The binder covered a largely helical face of Structural protein 2, formed by one stretch near the start of the target chain and another near its end. Much of this surface is hydrophobic, with charged side chains scattered among the greasy ones. All structures and binding effects described here were computed, and none has been tested experimentally.

Target sequence: MKKEDFKFDFKALERMEDNGIYFGDLNERDYHSLALFFWACSPKYTLDEILGALIGGLLPVTVAELMEQLVDETKKAIALTAKK

Starting nanobody: QVQLVESGGGLVQAGGSLRLSCAASGRISSPYIMAWFRQAPGKEREFVAAVLSIGETLYADSVKGRFTISRDNAKNTVFLQMNSLKPEDTAVYYCAAIFAGFTGGGTTYESYWGQGTQVTVSS

The two are predicted to dock like this:
Amino acid sequence: MKKEDFKFDFKALERMEDNGIYFGDLNERDYHSLALFFWACSPKYTLDEILGALIGGLLPVTVAELMEQLVDETKKAIALTAKK
Amino acid sequence: QVQLVESGGGLVQAGGSLRLSCAASGRISSPYIMAWFRQAPGKEREFVAAVLSIGETLYADSVKGRFTISRDNAKNTVFLQMNSLKPEDTAVYYCAAIFAGFTGGGTTYESYWGQGTQVTVSS
Repeated sequence: MKKEDFKFDFKALERMEDNGIYFGDLNERDYHSLALFFWACSPKYTLDEILGALIGGLLPVTVAELMEQLVDETKKAIALTAKK
Repeated sequence: QVQLVESGGGLVQAGGSLRLSCAASGRISSPYIMAWFRQAPGKEREFVAAVLSIGETLYADSVKGRFTISRDNAKNTVFLQMNSLKPEDTAVYYCAAIFAGFTGGGTTYESYWGQGTQVTVSS
């Protein structure tokens, strides 16, 4: 698994909603919740692959790193809106 | 088509508080980001605060700790609680709603603006 295969952006949020996954309902103490979150951030991998890597401590990214990506995407959207 | 209506502006003494509201109507879908911007005479429009549909918030450094943004997703309404107001906060405050669209290869943004509400902070 590569770090660059994971993105938390507006597309990832859409994937969560389309699959009935609500960010506010995710429980960081629940491996299934965490696997759904990382899976939504990586269309390249299956949920089973993500879950296996999560349990094995082999994920190349952290929740904190992915949250930084969403913040960066939000700042870009705000900057584009300010110019209009 | 989306319409945004700001309210809650007015005249307040330095150190005072105001609460701004902005309601979006026209389309029922929730915007990804609701934000406040402001523009003082002779200055460029500047970012103030934003809140995402998931609840994450962002603030300009100049307002951090004094202003609080919140939203009610069910009503497509955003609020800006402004405390410890300074004369430098005097501006027209604009609400913006930002929707995200997705094509096969990318994310596009569609934004809508309110007409603004005046906030005047006297010394």

Numbering runs sequentially along each chain, without an antibody scheme. At the outset, the binder's CDR1 lay against target F10, L13 and T74, and CDR2 against L13, F23, L70 and T74. CDR3 stretched from target F10, K11 and E14 across to A77, L80 and T81, while framework residues covered I78, T81 and A82.

## E56I

Binder E56, in CDR2, only grazed target M67 and V71. E56I was predicted to be beneficial for binding, relative to the starting nanobody. The isoleucine settled against M67, and a nonpolar side chain probably suited these hydrophobic neighbours better than a carboxylate did. This mutant became the working design.

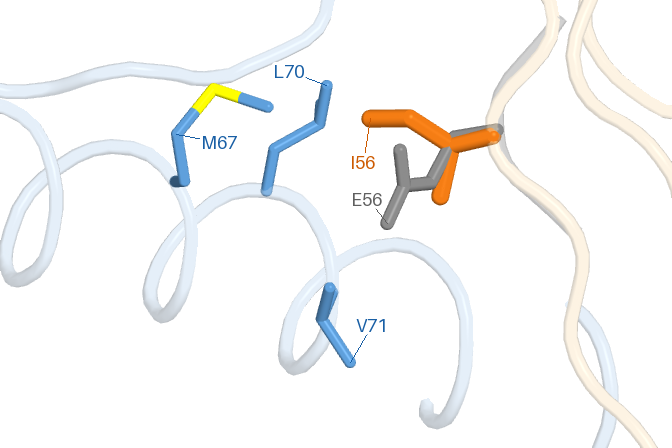
E56I near target M67, L70 and V71, with the old side chain gray, the new one orange and target residues blue. Throughout, dashed lines are the polar contacts of just the one model drawn; the text follows the consensus of the predictions, so the two can differ.

## T107K

In CDR3, T107 made marginal contact with target E73. The binder with T107K was expected to bind less avidly than the working design. The lysine formed salt bridges with target D9 and E73 and leaned on F10, but binder I33 lost F10, and binder R45 lost its hydrogen bond to the target's K84 backbone. Exposed salt bridges often yield little, and these apparently did not repay the disturbance.

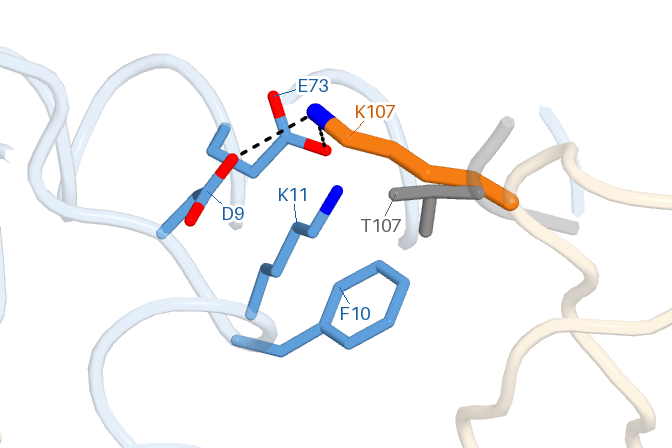
T107K with target D9, F10, K11 and E73.

## L52F

L52 of CDR2 rested against target L70 and T74. The prediction for L52F was much weaker binding. The ring reached target F10 and L13 and kept L70, but gave up T74, while binder S111 came away from target T81. Phenylalanine was probably too bulky to fit without unseating other parts of the binder.

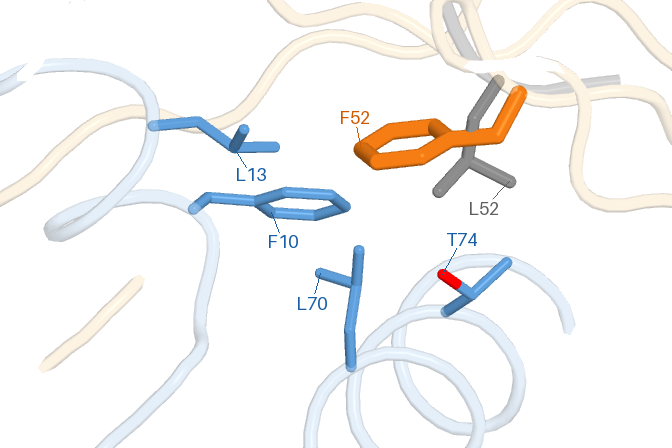
L52F among target F10, L13, L70 and T74.

## L58F

Further along CDR2, L58 lay across target T74 and K75. L58F was judged likely to be detrimental to binding. The phenylalanine held T74 but traded K75 for V71, and binder I56 lost target M67. The larger ring may have crowded its neighbour in the loop.

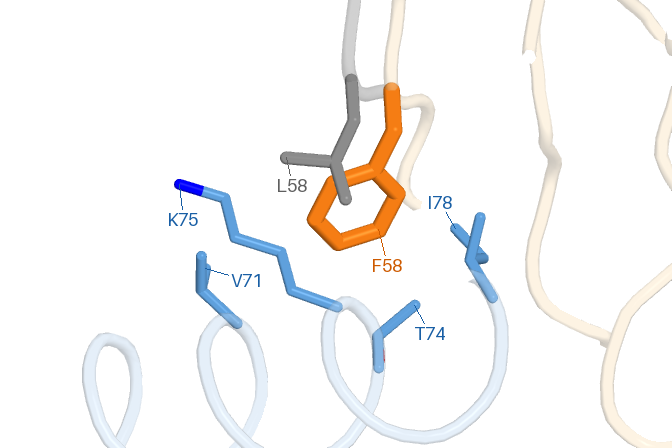
L58F beside target V71, T74, K75 and I78.

## I98T

I98, at the base of CDR3, sat against target T81. With I98T, the binder was expected to bind far less avidly. Threonine merely brushed I78 and T81, and the pose shifted. Binder I56, L58 and S111 gained interactions, but framework F37, F47 and R45 lost theirs with target A82, I78 and K84, respectively. A smaller, more polar residue seemingly could not anchor this end of the interface.

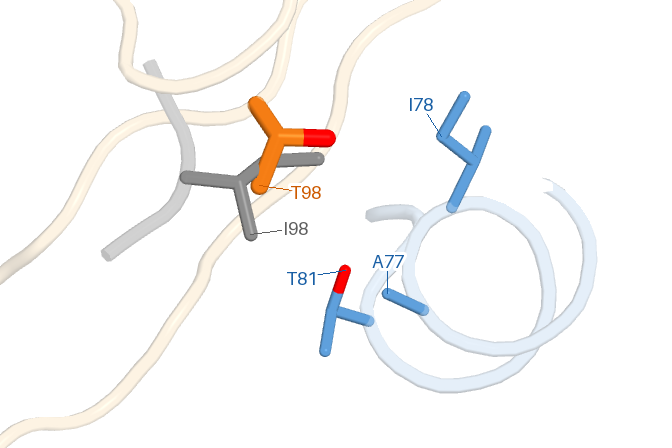
I98T next to target A77, I78 and T81.

## I33F

CDR1 residue I33 touched both target F10 and T74. For I33F, the models pointed to weaker binding. The ring left F10 and lay along T74, A77 and I78. Binder Y32 gained packing and a hydrogen bond with T74, and L58 reached V71, but F102 lost target E14 and S111 lost T81. The extra bulk seemed to rearrange the interface at a net cost.

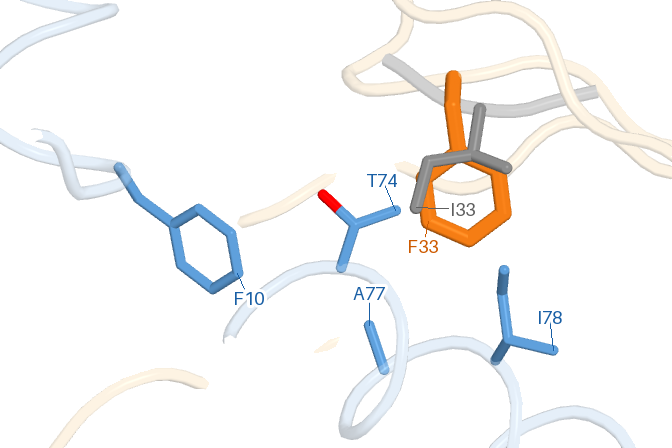
I33F with target F10, T74, A77 and I78.

## I98Q

I98Q put an amide in place of the isoleucine that contacted target T81. It was predicted to be severely detrimental to binding. The binder could not be placed reliably, so no new contacts could be read from the model. As with threonine, losing hydrophobic character here was a plausible cause.

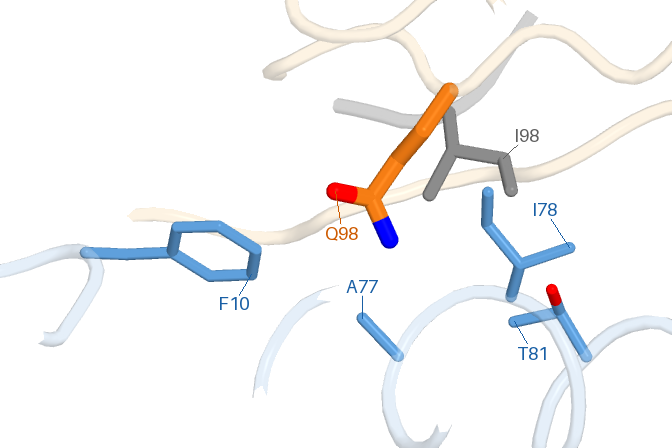
I98Q and target F10, A77, I78 and T81.

## L52I

L52I moved the branch point of the side chain lying on target L70 and T74. This mutant was expected to bind about as avidly as the working design. Isoleucine kept both contacts, suggesting that the site accepted either aliphatic shape at this volume, though not the larger ring. Leucine was retained.

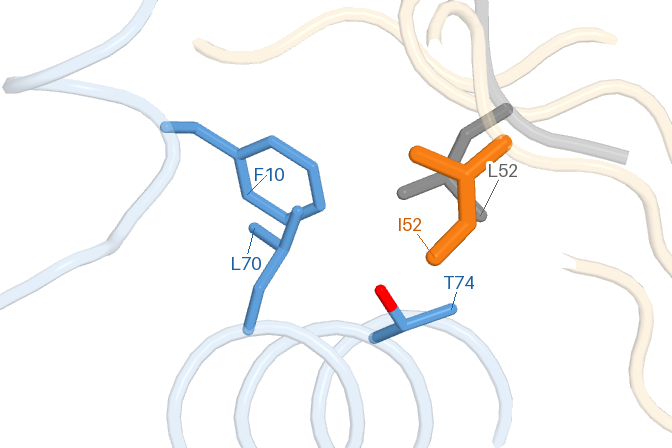
L52I near target F10, L70 and T74.

## I56M

I56 in the working design leaned on target M67. With I56M, predicted binding stayed about the same. Methionine lay against L70 and V71 instead, so the patch appeared to offer more than one way to seat a hydrophobic side chain. Isoleucine stayed.

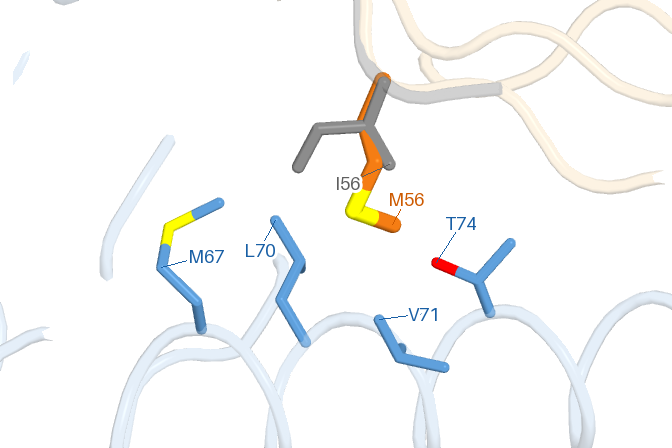
I56M with target M67, L70, V71 and T74.

## I98L

I98L swapped the residue against target T81 for its isomer. The change was judged likely to harm binding. Leucine touched A77 as well as T81, but binder S111 lost its own contact with T81. The penalty was milder than for the polar replacements, suggesting that hydrophobicity mattered most and isoleucine's shape added something further.

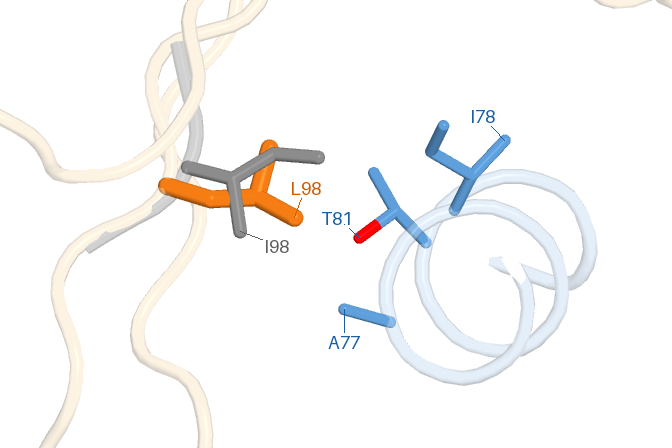
I98L beside target A77, I78 and T81.

## L58S

L58S shortened the side chain that spanned target T74 and K75. The mutant was expected to bind far less avidly than the working design. Serine made no lasting contact with the target, and binder R45 lost its hydrogen bond to the K84 backbone. Taken with L58F, this suggested that the site needed nonpolar bulk of roughly leucine's size.

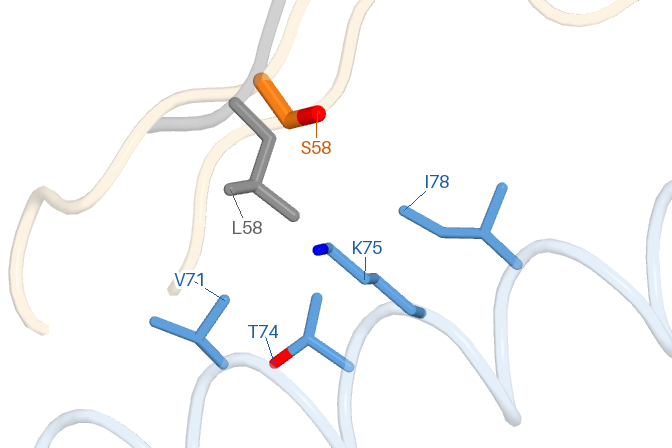
L58S near target V71, T74, K75 and I78.

## T107H

T107H introduced an imidazole where threonine had skimmed target E73. The computed result was weaker binding. Histidine found no stable partner, and binder I33 again lost target F10. Since both larger replacements cost that contact, the compact threonine may have helped the loops sit together properly.

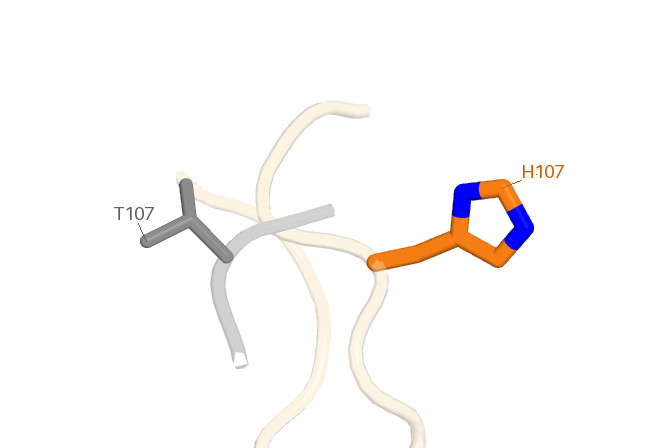
T107H, with the old binder overlaid on the new pose and no target residue close enough to draw.

## Y109H

Y109 in CDR3 contacted target F10, E73, A77 and L80, and hydrogen-bonded to E73. Y109H was predicted to be detrimental relative to the working design. Histidine kept F10 and A77 but lost L80 and E73, and binder Y32 slipped off target L13. The smaller ring probably lacked tyrosine's reach.

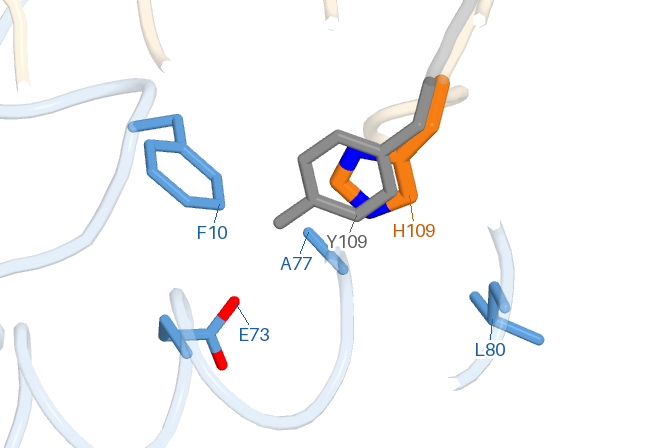
Y109H with target F10, E73, A77 and L80.

## Y109E

Y109E replaced the same tyrosine, which bridged target F10 and the helix carrying E73, A77 and L80. The binder was expected to bind less avidly with this change. Glutamate formed a salt bridge with target K84 but kept none of the tyrosine's contacts, and binder Y32 again lost L13. An ion pair was apparently a poor exchange for broad aromatic packing.

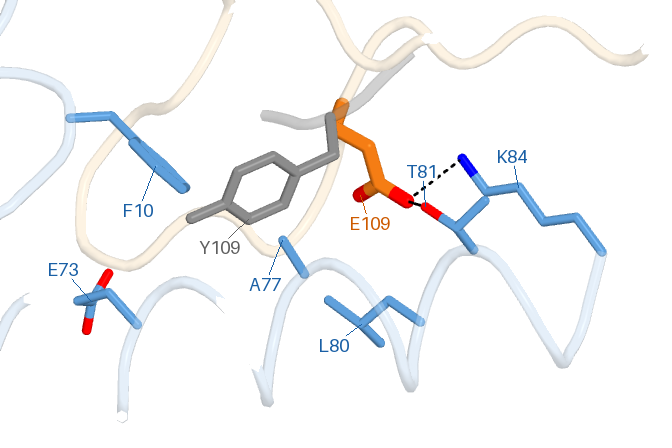
Y109E with target F10, E73, A77, L80, T81 and K84.

## I54P

I54 in CDR2 nestled against target L13, F23 and L70. The models gave I54P weaker binding. Proline only glanced off Y22, F23 and G24. Binder I56 picked up F23, but Y32 lost L13 and R45 lost its bond to the K84 backbone. Proline likely filled this hydrophobic corner poorly, and may also have constrained the loop.

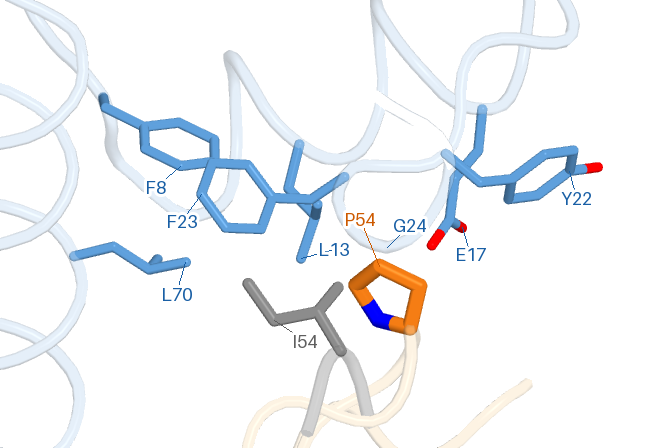
I54P among target F8, L13, E17, Y22, F23, G24 and L70.

## S111L

S111, late in CDR3, lay against target T81. S111L was predicted to be strongly detrimental to binding. Leucine touched both T81 and K84, while the hydrogen bond from binder R45 to the K84 backbone disappeared. Other mutants lost that bond at less cost, so it was probably only part of the explanation; there may simply have been too little room.

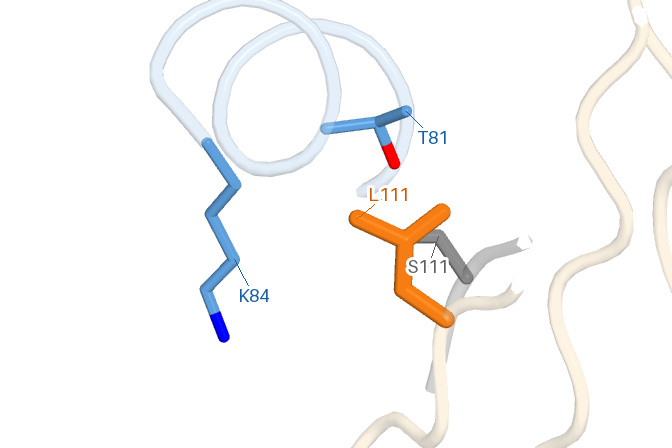
S111L against target T81 and K84.

## E110D

CDR3 residue E110 had no persistent contact with the target. The E110D binder was expected to match the working design in binding. Aspartate also stayed clear, and shortening the side chain while keeping its charge presumably left the interface undisturbed. The change was not kept.

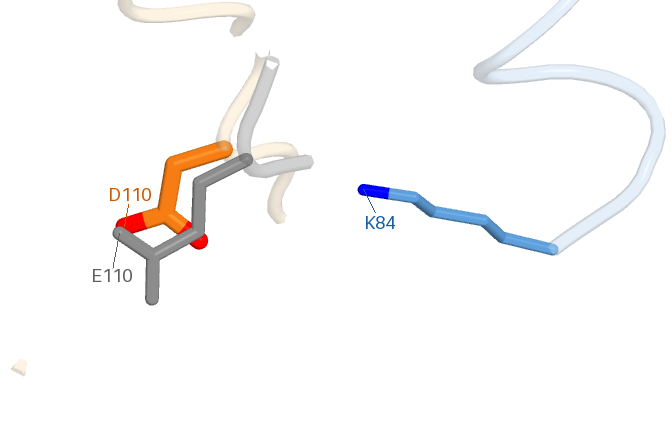
E110D and target K84.

## Y32R

Y32 in CDR1 rested on target F10 and L13. For Y32R, the prediction was much stronger binding. Arginine preserved both contacts and added salt bridges to target E14 and E17. Its aliphatic stem probably stood in for the ring while its guanidinium reached the acidic side of the helix, adding charge pairing without sacrificing packing. This mutant became the working design.

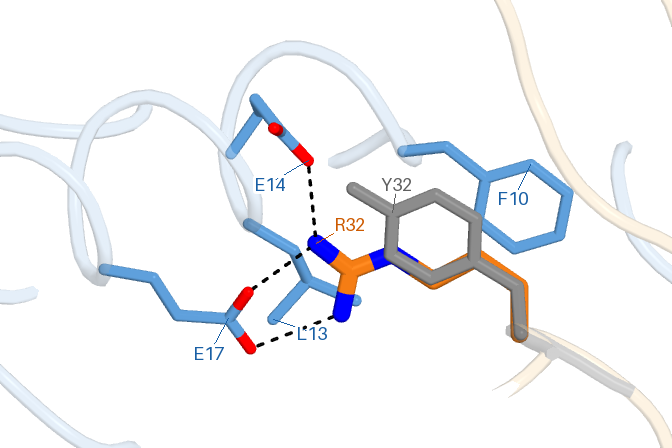
Y32R with target F10, L13, E14 and E17.

## F99Y

F99 in CDR3 did not consistently touch the target. F99Y was judged likely to be neutral for binding, relative to the working design carrying R32. Tyrosine made no stable contact either, so the added hydroxyl presumably had nothing to engage. Phenylalanine was kept.

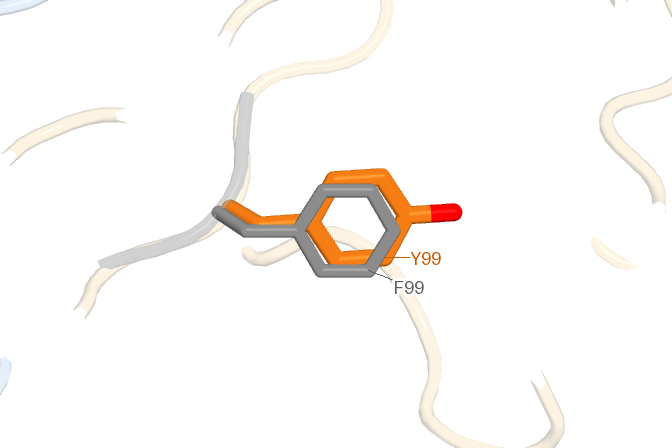
F99Y, with no target residue near enough to be shown.

## What the target wants

The best design overall was Y32R+E56I, which had a confidently modelled interface and was predicted to bind far better than the starting nanobody.

Final sequence: QVQLVESGGGLVQAGGSLRLSCAASGRISSPRIMAWFRQAPGKEREFVAAVLSIGITLYADSVKGRFTISRDNAKNTVFLQMNSLKPEDTAVYYCAAIFAGFTGGGTTYESYWGQGTQVTVSS

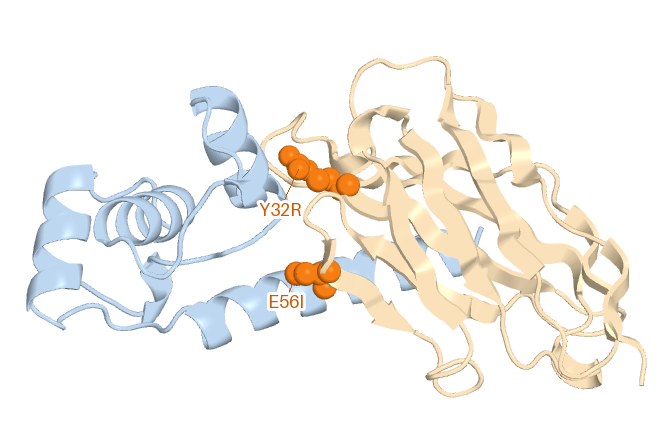
The whole final complex, with the target pale blue, the binder pale orange and the side chains changed by Y32R+E56I as orange spheres.

The predictions favored a closely fitted hydrophobic interface. On the binder, that meant medium-sized nonpolar side chains: isoleucine at 33, 54 and 98, leucine or isoleucine at 52, isoleucine or methionine at 56, and leucine at 58. Tyrosine was preferred at 109, where it spanned target F10 and the helix from E73 to L80. Binder F37, F47, A50, A100, F102 and W113 also contributed contacts but were never varied.

Charge was favored at binder position 32, where arginine paired with target E14 and E17 while still covering F10 and L13. Positions 107 and 111 did best with their small original residues, and 99 and 110 tolerated conservative changes. The models argued against phenylalanine at 33, 52 or 58, proline at 54, polar residues at 58 or 98, and salt bridges gained at the expense of existing packing.